Scientist: A phenylalanine sits on a helix of this DUF1878 domain-containing protein from Bacillaceae, near glutamates, lysines and a tyrosine-bearing loop. Our binder is a nanobody, numbered sequentially along its chain.

Target: MEDIIKRLEMLEYHQQLLIQMVDKNRHEFDWLIIKNRLTKEETAEFFELCEELNKKYQEQKADGFVFHVPLFQEFEKRLHSKLDCKEVIAACIKQGLYKELMIQLYKNLSN

Starting binder: DVQLVESGGGVVQPGGSLRLSCVASGYTADFQLTGWYRQAPGKEREKVAHIIVNGIEIYADSAKGRFTISRDESKNTVYLQMNSLRPEDTAAYYCRALARDTDRAYWGQGTLVTVSS

Predicted starting complex, target first:
């Protein structure tokens, strides 16, 4: 038990040093994963949500009618509580992940 | 300009294995994800697995535990290792990639996988 705790502390220290060494440009969403301590499973759930909403968005766009508010409401409802909606949308836009969808969601953000 | 070419399909007995390859070519193949869909006769195309640019792997329930997606950046290639194959895995398998920044989707022409005695 104590040996595992010491190993985790060492790894956390090494991680902090590595974070100081990296350029975060084009990794803004990956930084949110680290900062908010998302697990691999939680991160996968986020991308599954994005894929589902992007499919809906593209179908609506092809039909000529995009229902912006329902897309945003579903995103906000299903987004993991560790993540802030505004921060995630901005980070995905900067990193180029689901950028068109995220720009549509951005239009629904209050100030 | 961007082309996806699948290979590795074929006929295999139940319980067997196949490894599919998807090679991307083009001036700049900057993808936010690459992955695999499949379509059996008379059914809708369904997601099998994809890998995100940050290394997150996403699998359909039917693929979990049996299929593994991986990427070799040096070869611009994404693999799908399919183990413990079942007759219901019989389908045309398509590679799909989603471009970063534009979200443009690219599709390969498909490779046929048949699992039969």
């Amino acid at each position: 038990m104590e040996d595992i705790i010491k190993r985790l502390e060492m790894l956390e220290y090494h991680q902090q040093l590595l974070i100081q060494m990296v350029d975060k440009n084009r990794h803004e969403f990956d930084w949110l994963i680290i900062k908010n301590r998302l697990t691999k499973e939680e991160t996968a759930e986020f991308f599954e949500l994005c894929e589902e909403l992007n499919k809906k968005y593209q179908e609506q766009k092809a039909d000529g009618f995009v229902f912006h508010v329902p897309l945003f409401q579903e995103f906000e409802k299903r987004l993991h509580s560790k993540l802030d909606c505004k921060e995630v949308i901005a980070a995905c836009i900067k990193q180029g992940l689901y950028k068109e969808l995220m720009i549509q969601l951005y239009k629904n953000l209050s100030n | 300009d961007v082309q996806l070419v699948e290979s590795g399909g074929g006929v295999v007995q139940p319980g067997g294995s196949l490894r599919l390859s998807c090679v991307a070519s083009g001036y700049t193949a900057d993808f936010q994800l690459t992955g695999w869909y499949r379509q059996a006769p008379g059914k809708e195309r369904e997601k099998v697995a994809h890998i995100i640019v940050n290394g997150i792997e996403i699998y359909a329930d039917s693929a979990k535990g049996r299929f593994t997606i991986s990427r070799d950046e040096s070869k611009n290639t994404v693999y799908l290792q399919m183990n413990s194959l079942r007759p219901e895995d019989t389908a045309a398998y398509y590679c799909r990639a989603l471009a970063r920044d534009t979200d443009r989707a690219y599709w390969g022409q498909g490779t046929l996988v048949t699992v039969s005695s």

Colleague: That is target F47, initially met by the binder's CDR2, while CDR3 lies along target loop G96 to Y98. All structures and binding effects here are computed and would need experimental confirmation. Each mutant is compared with the parent, the best binder so far.

Scientist: How does D101G, in CDR3, rank against the parent?

Colleague: Below it, as predicted. Glycine keeps the backbone hydrogen bond to target G96 but loses aspartate's salt bridges to target R26 and K99, which probably help this parent.

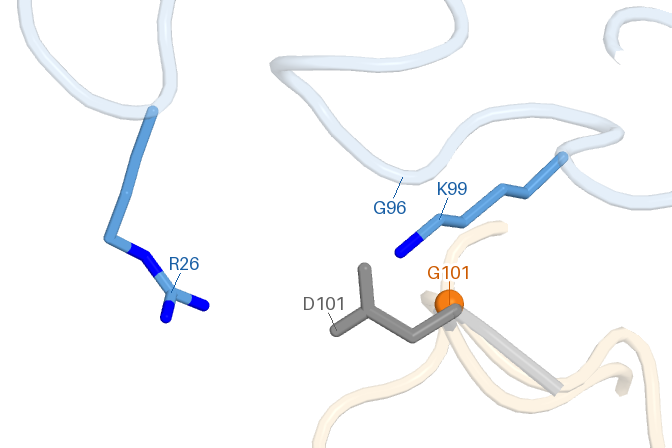
D101G near target R26, G96 and K99, with old side chains gray, new ones orange and target residues blue. Each close-up shows one of several predicted models, with close polar atoms joined by dashes; only those that persist from model to model count as bonds in the text.

Scientist: Is D101T enhancing, neutral or detrimental?

Colleague: Strongly detrimental in the model, with no reliable placement. Threonine also lacks the charge for those bridges, and its branching may strain the loop.

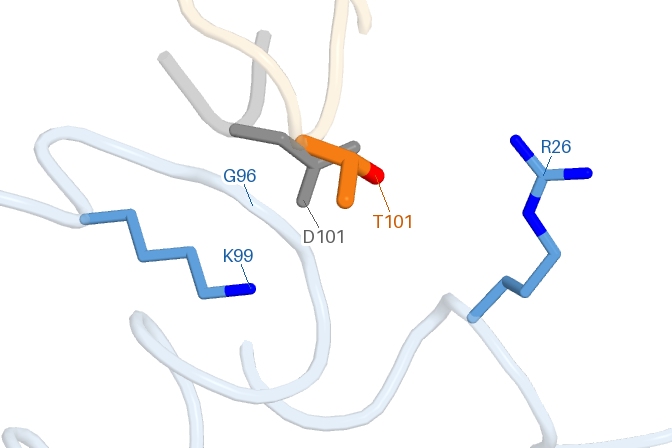
D101T near target R26, G96 and K99.

Scientist: What does L33R+D103L do?

Colleague: Decline, predicted to be steep, with no dependable pose. In CDR1, L33 only grazes target E51 and Y98. Leucine cannot replace CDR3 D103's hydrogen bonds to the backbone of target K99 and E100, though either mutation could be responsible.

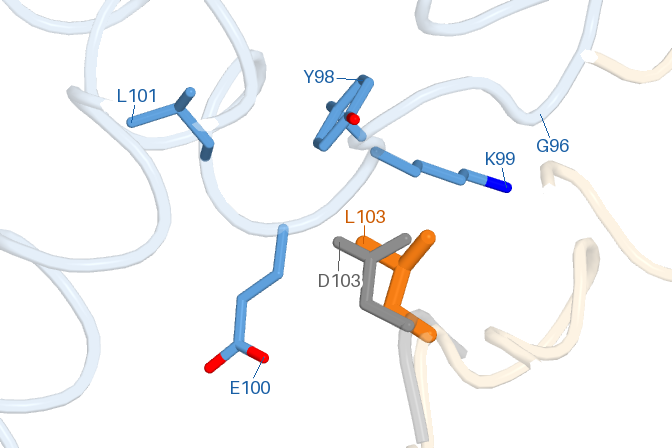
D103L overlaid on the parent's pose, near target Y98, K99 and E100.

Scientist: Does R96Y+L98I, in CDR3, make the binder stickier?

Colleague: No, predicted to be less sticky. In the parent, R96 forms a salt bridge with target E51 and L98 brushes target Y98. The mutant's pose is too uncertain to interpret.

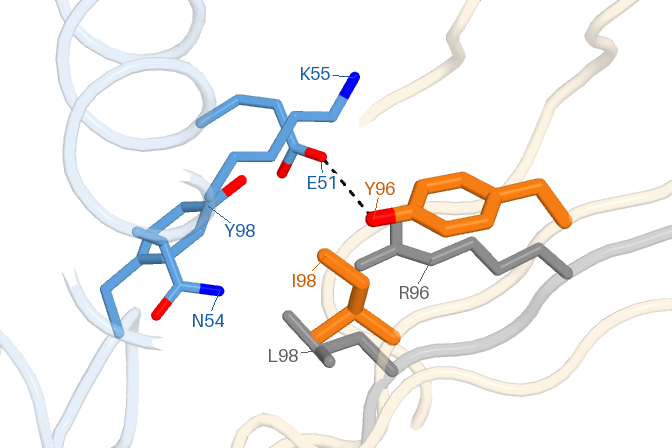
R96Y+L98I near target E51, N54, K55 and Y98.

Scientist: Is R96Y alone stronger or weaker?

Colleague: Stronger, by prediction, and it becomes the parent. Tyrosine makes no lasting contact, but binder framework K47 takes over the bridge to target E51, and binder R100 settles against target R26. This suggests that L98I causes the previous decline.

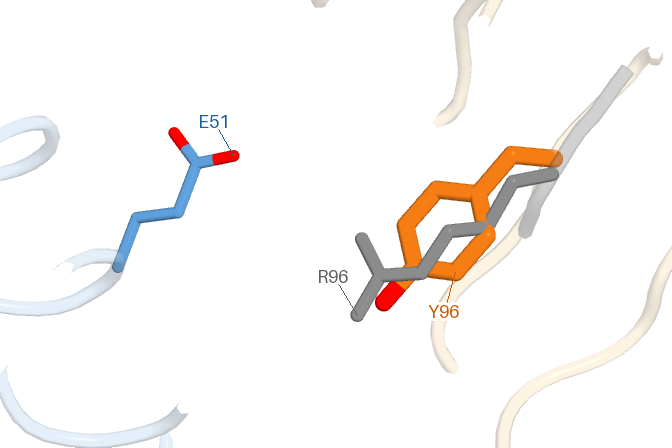
R96Y near target E51.

Scientist: Does H50P+R100Q make it less sticky?

Colleague: Yes, in the model. Proline gives up CDR2 H50's faint touch on target E51. Glutamine in CDR3 removes a like-charge pairing with target R26 and keeps the hydrogen bond to target Q95's backbone. However, binder K47 switches from target E51 to E48, and binder D101 loses its bridge to target K99.

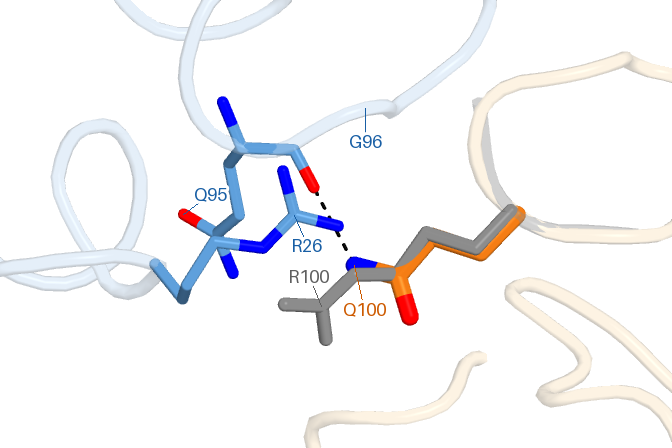
R100Q near target R26, Q95 and G96.

Scientist: Where does N54A+T102I rank?

Colleague: Below the parent, computationally. Alanine loses CDR2 N54's hydrogen bond to target D30 and its contact with target F47. CDR3 position 102 only skims target E100 either way, and neither mutation is isolated.

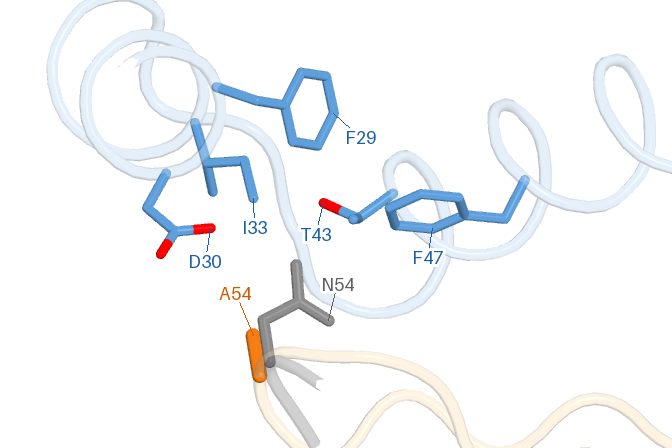
N54A near target D30, T43 and F47.

Scientist: How would you classify I52F+I56V, in CDR2?

Colleague: Predicted to be enhancing, so both carry forward. Where I52 meets target F47, phenylalanine reaches target Y98 too. Valine keeps target T43 and A44 and trades K40 for F47, while binder H50 gains a hydrogen bond to target E51. A ring plausibly suits this aromatic patch, but the credit is shared.

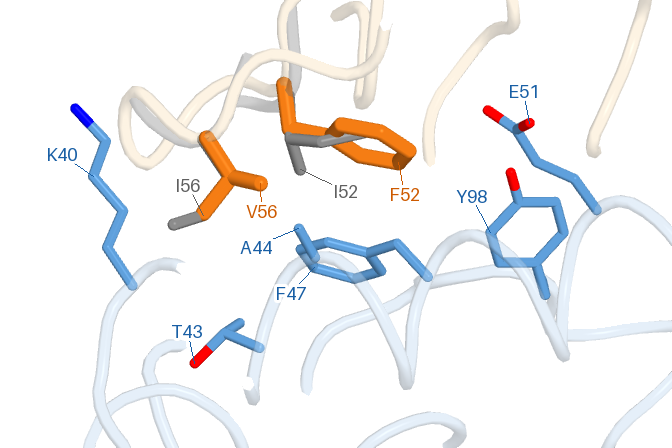
I52F+I56V near target T43, A44, F47 and Y98.

Scientist: A verdict on R104V?

Colleague: Unchanged, roughly, in predicted binding. Neither side chain at this CDR3 position holds a contact with the target. The parent stays.

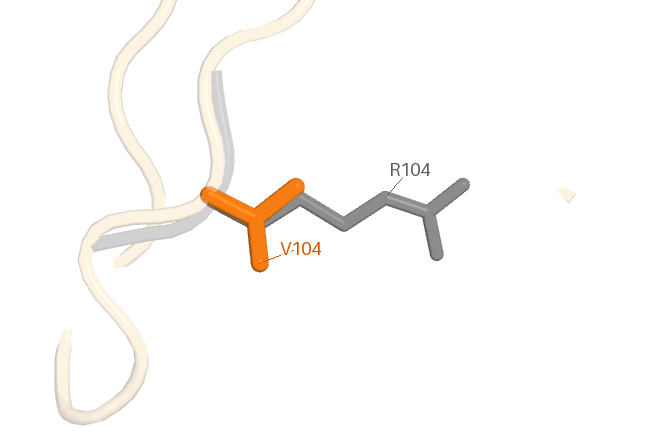
R104V, with no target residue close enough to draw.

Scientist: Is N54G+I58S, in CDR2, stickier?

Colleague: Yes, predicted stickier, and it is the new parent. Glycine gives up target D30 and F47, merely brushing target K40. Serine replaces isoleucine's nonpolar contact with target F47 and E48 with a hydrogen bond to E48. Binder K47 and H50 move from target E51 to E48, and framework Y37 bonds to target K55. That polar network may outweigh the losses, which include F52's contact with target Y98.

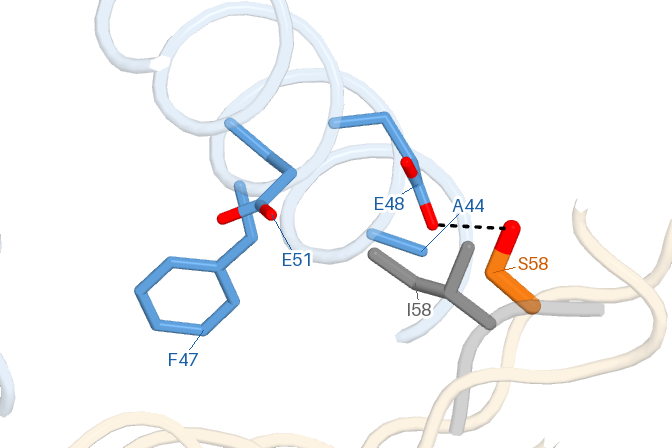
I58S near target A44, F47, E48 and E51.

Scientist: Is Q32V+L98S+D103G stronger or weaker?

Colleague: Stronger in the model, and all three are kept. CDR1 valine still rests against target Y98, without glutamine's hydrogen bond to its backbone. Binder S98 exchanges leucine's contact with that tyrosine for hydrogen bonds to target E51 and N54. Binder G103 gives up aspartate's bonds to the backbone of target Y98 through E100, and its own backbone bonds to target N54 and Q58. Smaller residues may let CDR3 approach the helix, even though binder D101 loses its bridge to target R26.

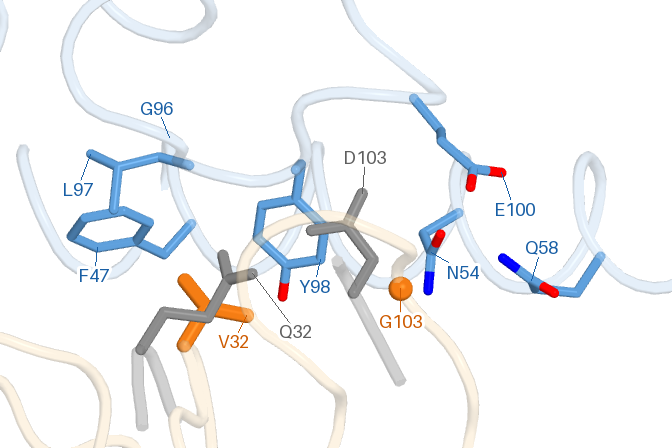
Q32V and D103G near target N54, Q58, Y98 and E100.

Scientist: Does F52D make the binder less sticky?

Colleague: Yes, far less by prediction, with no credible pose. The ring lies against target F47 and E48. Aspartate probably both loses that packing and repels the glutamate.

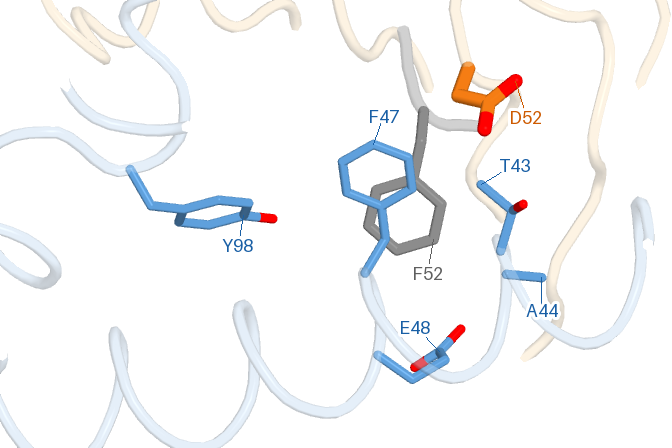
F52D near target F47, E48 and Y98.

Scientist: How does V53I+G55N+V56I, in CDR2, rank?

Colleague: About level in the predictions, so the parent stays. Binder position 53 shifts from target F47 to L97, position 55 still only grazes target K40, and position 56 keeps target K40, T43 and A44. The added bulk seems tolerated.

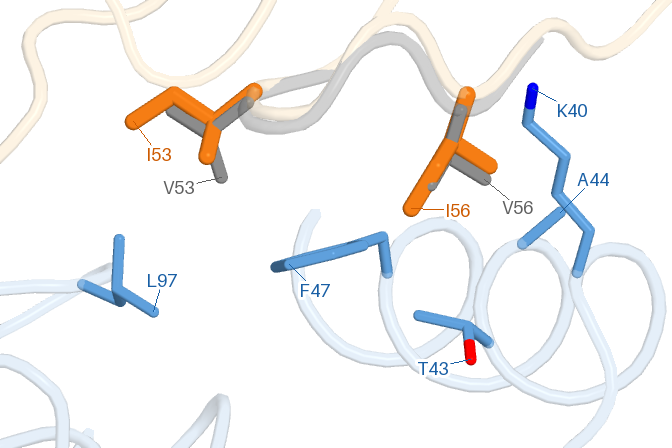
V53I and V56I near target K40, T43, A44, F47 and L97.

Scientist: How would you classify V32L?

Colleague: Strongly detrimental, as computed. Leucine still meets target Y98, but binder V53 leaves target F47, S98 loses its bond to target N54, and D101 leaves target K99. In this parent, the longer side chain may displace neighboring loops.

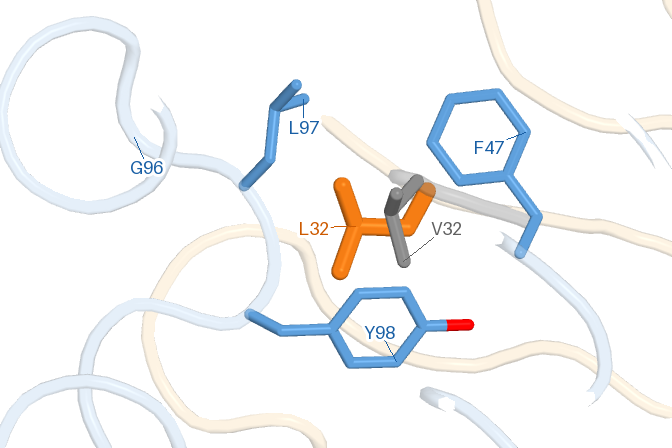
V32L near target F47, L97 and Y98.

Scientist: V32T+F52V+R104Q?

Colleague: Decline, a large predicted one, without a trustworthy pose. Threonine puts a hydroxyl where valine meets target Y98, and the ring against target F47 and E48 is gone. Binder R104 only skims target Q58, so I suspect the first two mutations.

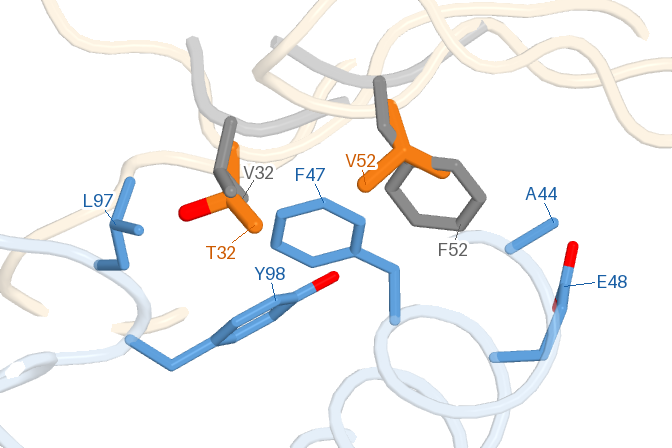
V32T and F52V overlaid on the parent's pose, near target F47, E48 and Y98.

Scientist: Does H50P+G55E+V56P make it stickier?

Colleague: No, predicted to be much less sticky, and its placement is unresolved. Binder H50 can no longer hydrogen-bond to target E48, G55 beside target K40 loses flexibility, and V56 is replaced against target K40, T43 and A44. The prolines may also distort CDR2.

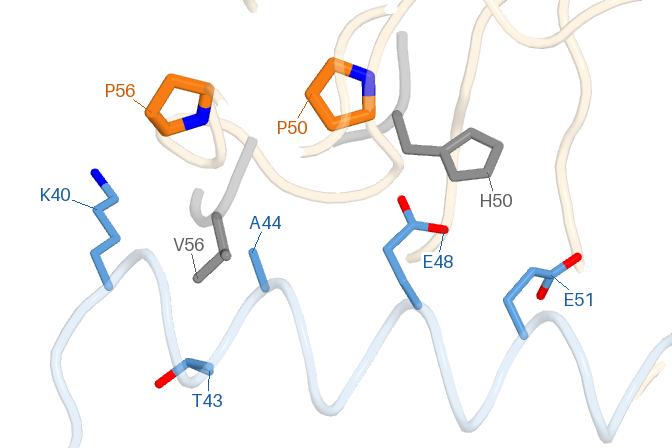
H50P and V56P overlaid on the parent's pose, near target K40, T43, A44 and E48.

Scientist: Is F52Y stronger or weaker?

Colleague: Neither, about on par in the model, so the parent stays. Tyrosine keeps the ring contacts and adds hydrogen bonds to target E48 and the backbone of target F47. Binder S58 loses its own bond to that glutamate, perhaps cancelling the gain.

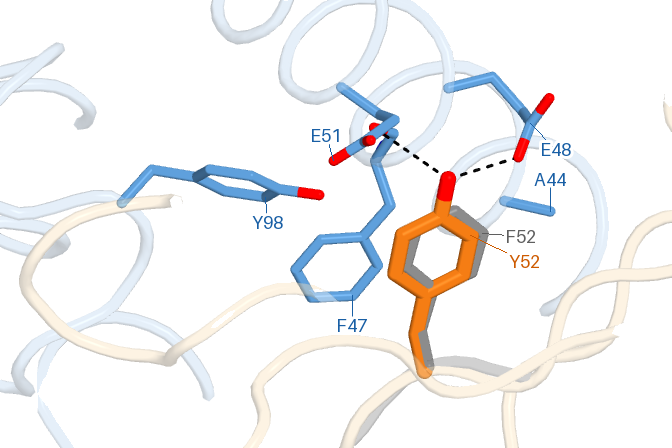
F52Y near target F47, E48 and E51.

Scientist: Does S98G+R100I, in CDR3, make it less sticky?

Colleague: Yes, predicted to be far less sticky. Glycine loses serine's hydrogen bonds to target E51 and N54. Isoleucine keeps contact with target L97 and the backbone bond to target Y98, but loses arginine's bonds to the backbone of target Q95 and G96. Either loss could matter.

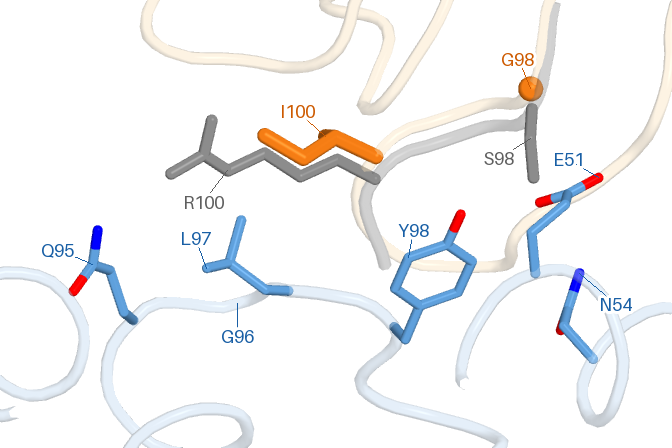
S98G+R100I near target E51, N54, Q95, G96 and L97.

Scientist: Where does L33F+F52T+S58D rank?

Colleague: Far below the parent by prediction, with no settled pose. Phenylalanine adds bulk where L33 meets target E51, threonine removes the ring beside target F47, and aspartate puts negative charge where serine bonds to target E48. Each is a plausible cause.

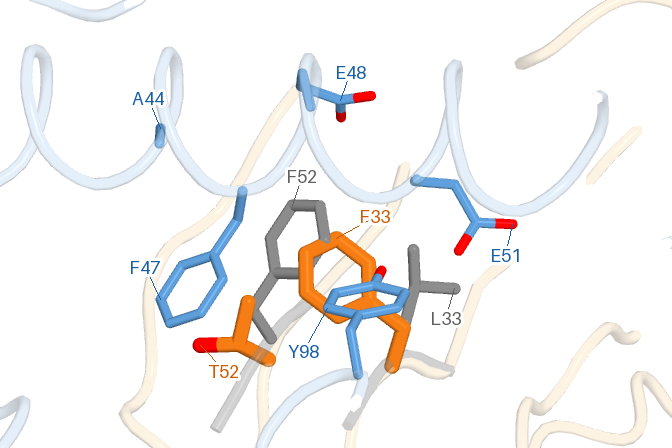
L33F and F52T overlaid on the parent's pose, near target F47, E48 and E51.

Scientist: Which design comes out best overall?

Colleague: The one carrying Q32V+I52F+N54G+I56V+I58S+R96Y+L98S+D103G. It is predicted to bind far better than the start, with a confidently modelled interface.

Final binder: DVQLVESGGGVVQPGGSLRLSCVASGYTADFVLTGWYRQAPGKEREKVAHIFVGGVESYADSAKGRFTISRDESKNTVYLQMNSLRPEDTAAYYCYASARDTGRAYWGQGTLVTVSS

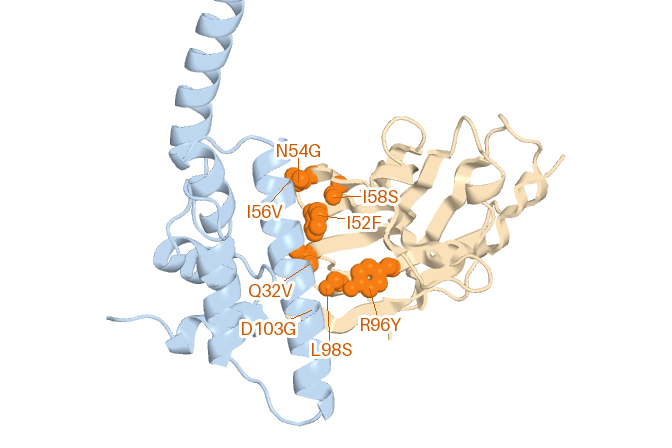
The final complex, with the target pale blue, the binder pale orange and side chains that differ from the start as orange spheres.

Scientist: What does this target want from a binder?

Colleague: The predictions favor an aromatic ring at binder 52 against target F47, valine at 32 against target Y98, and valine or isoleucine at 56 against target T43 and A44. The acidic helix face suits polar partners: binder K47, H50 and S58 for target E48, and binder Y96 and S98 for target E51. In CDR3, binder R100 and D101 bond to the target's backbone from Q95 to E100, while G103 fits close to target N54 and Q58. Several of these preferences rest on combined mutations.

The predictions disfavor aspartate at binder 52, leucine at 32 and, in the starting design, glycine or threonine at 101. On evidence from combinations only, they also disfavor prolines in CDR2, small side chains at 52, and removing the hydrogen-bonding side chains at 98 and 100.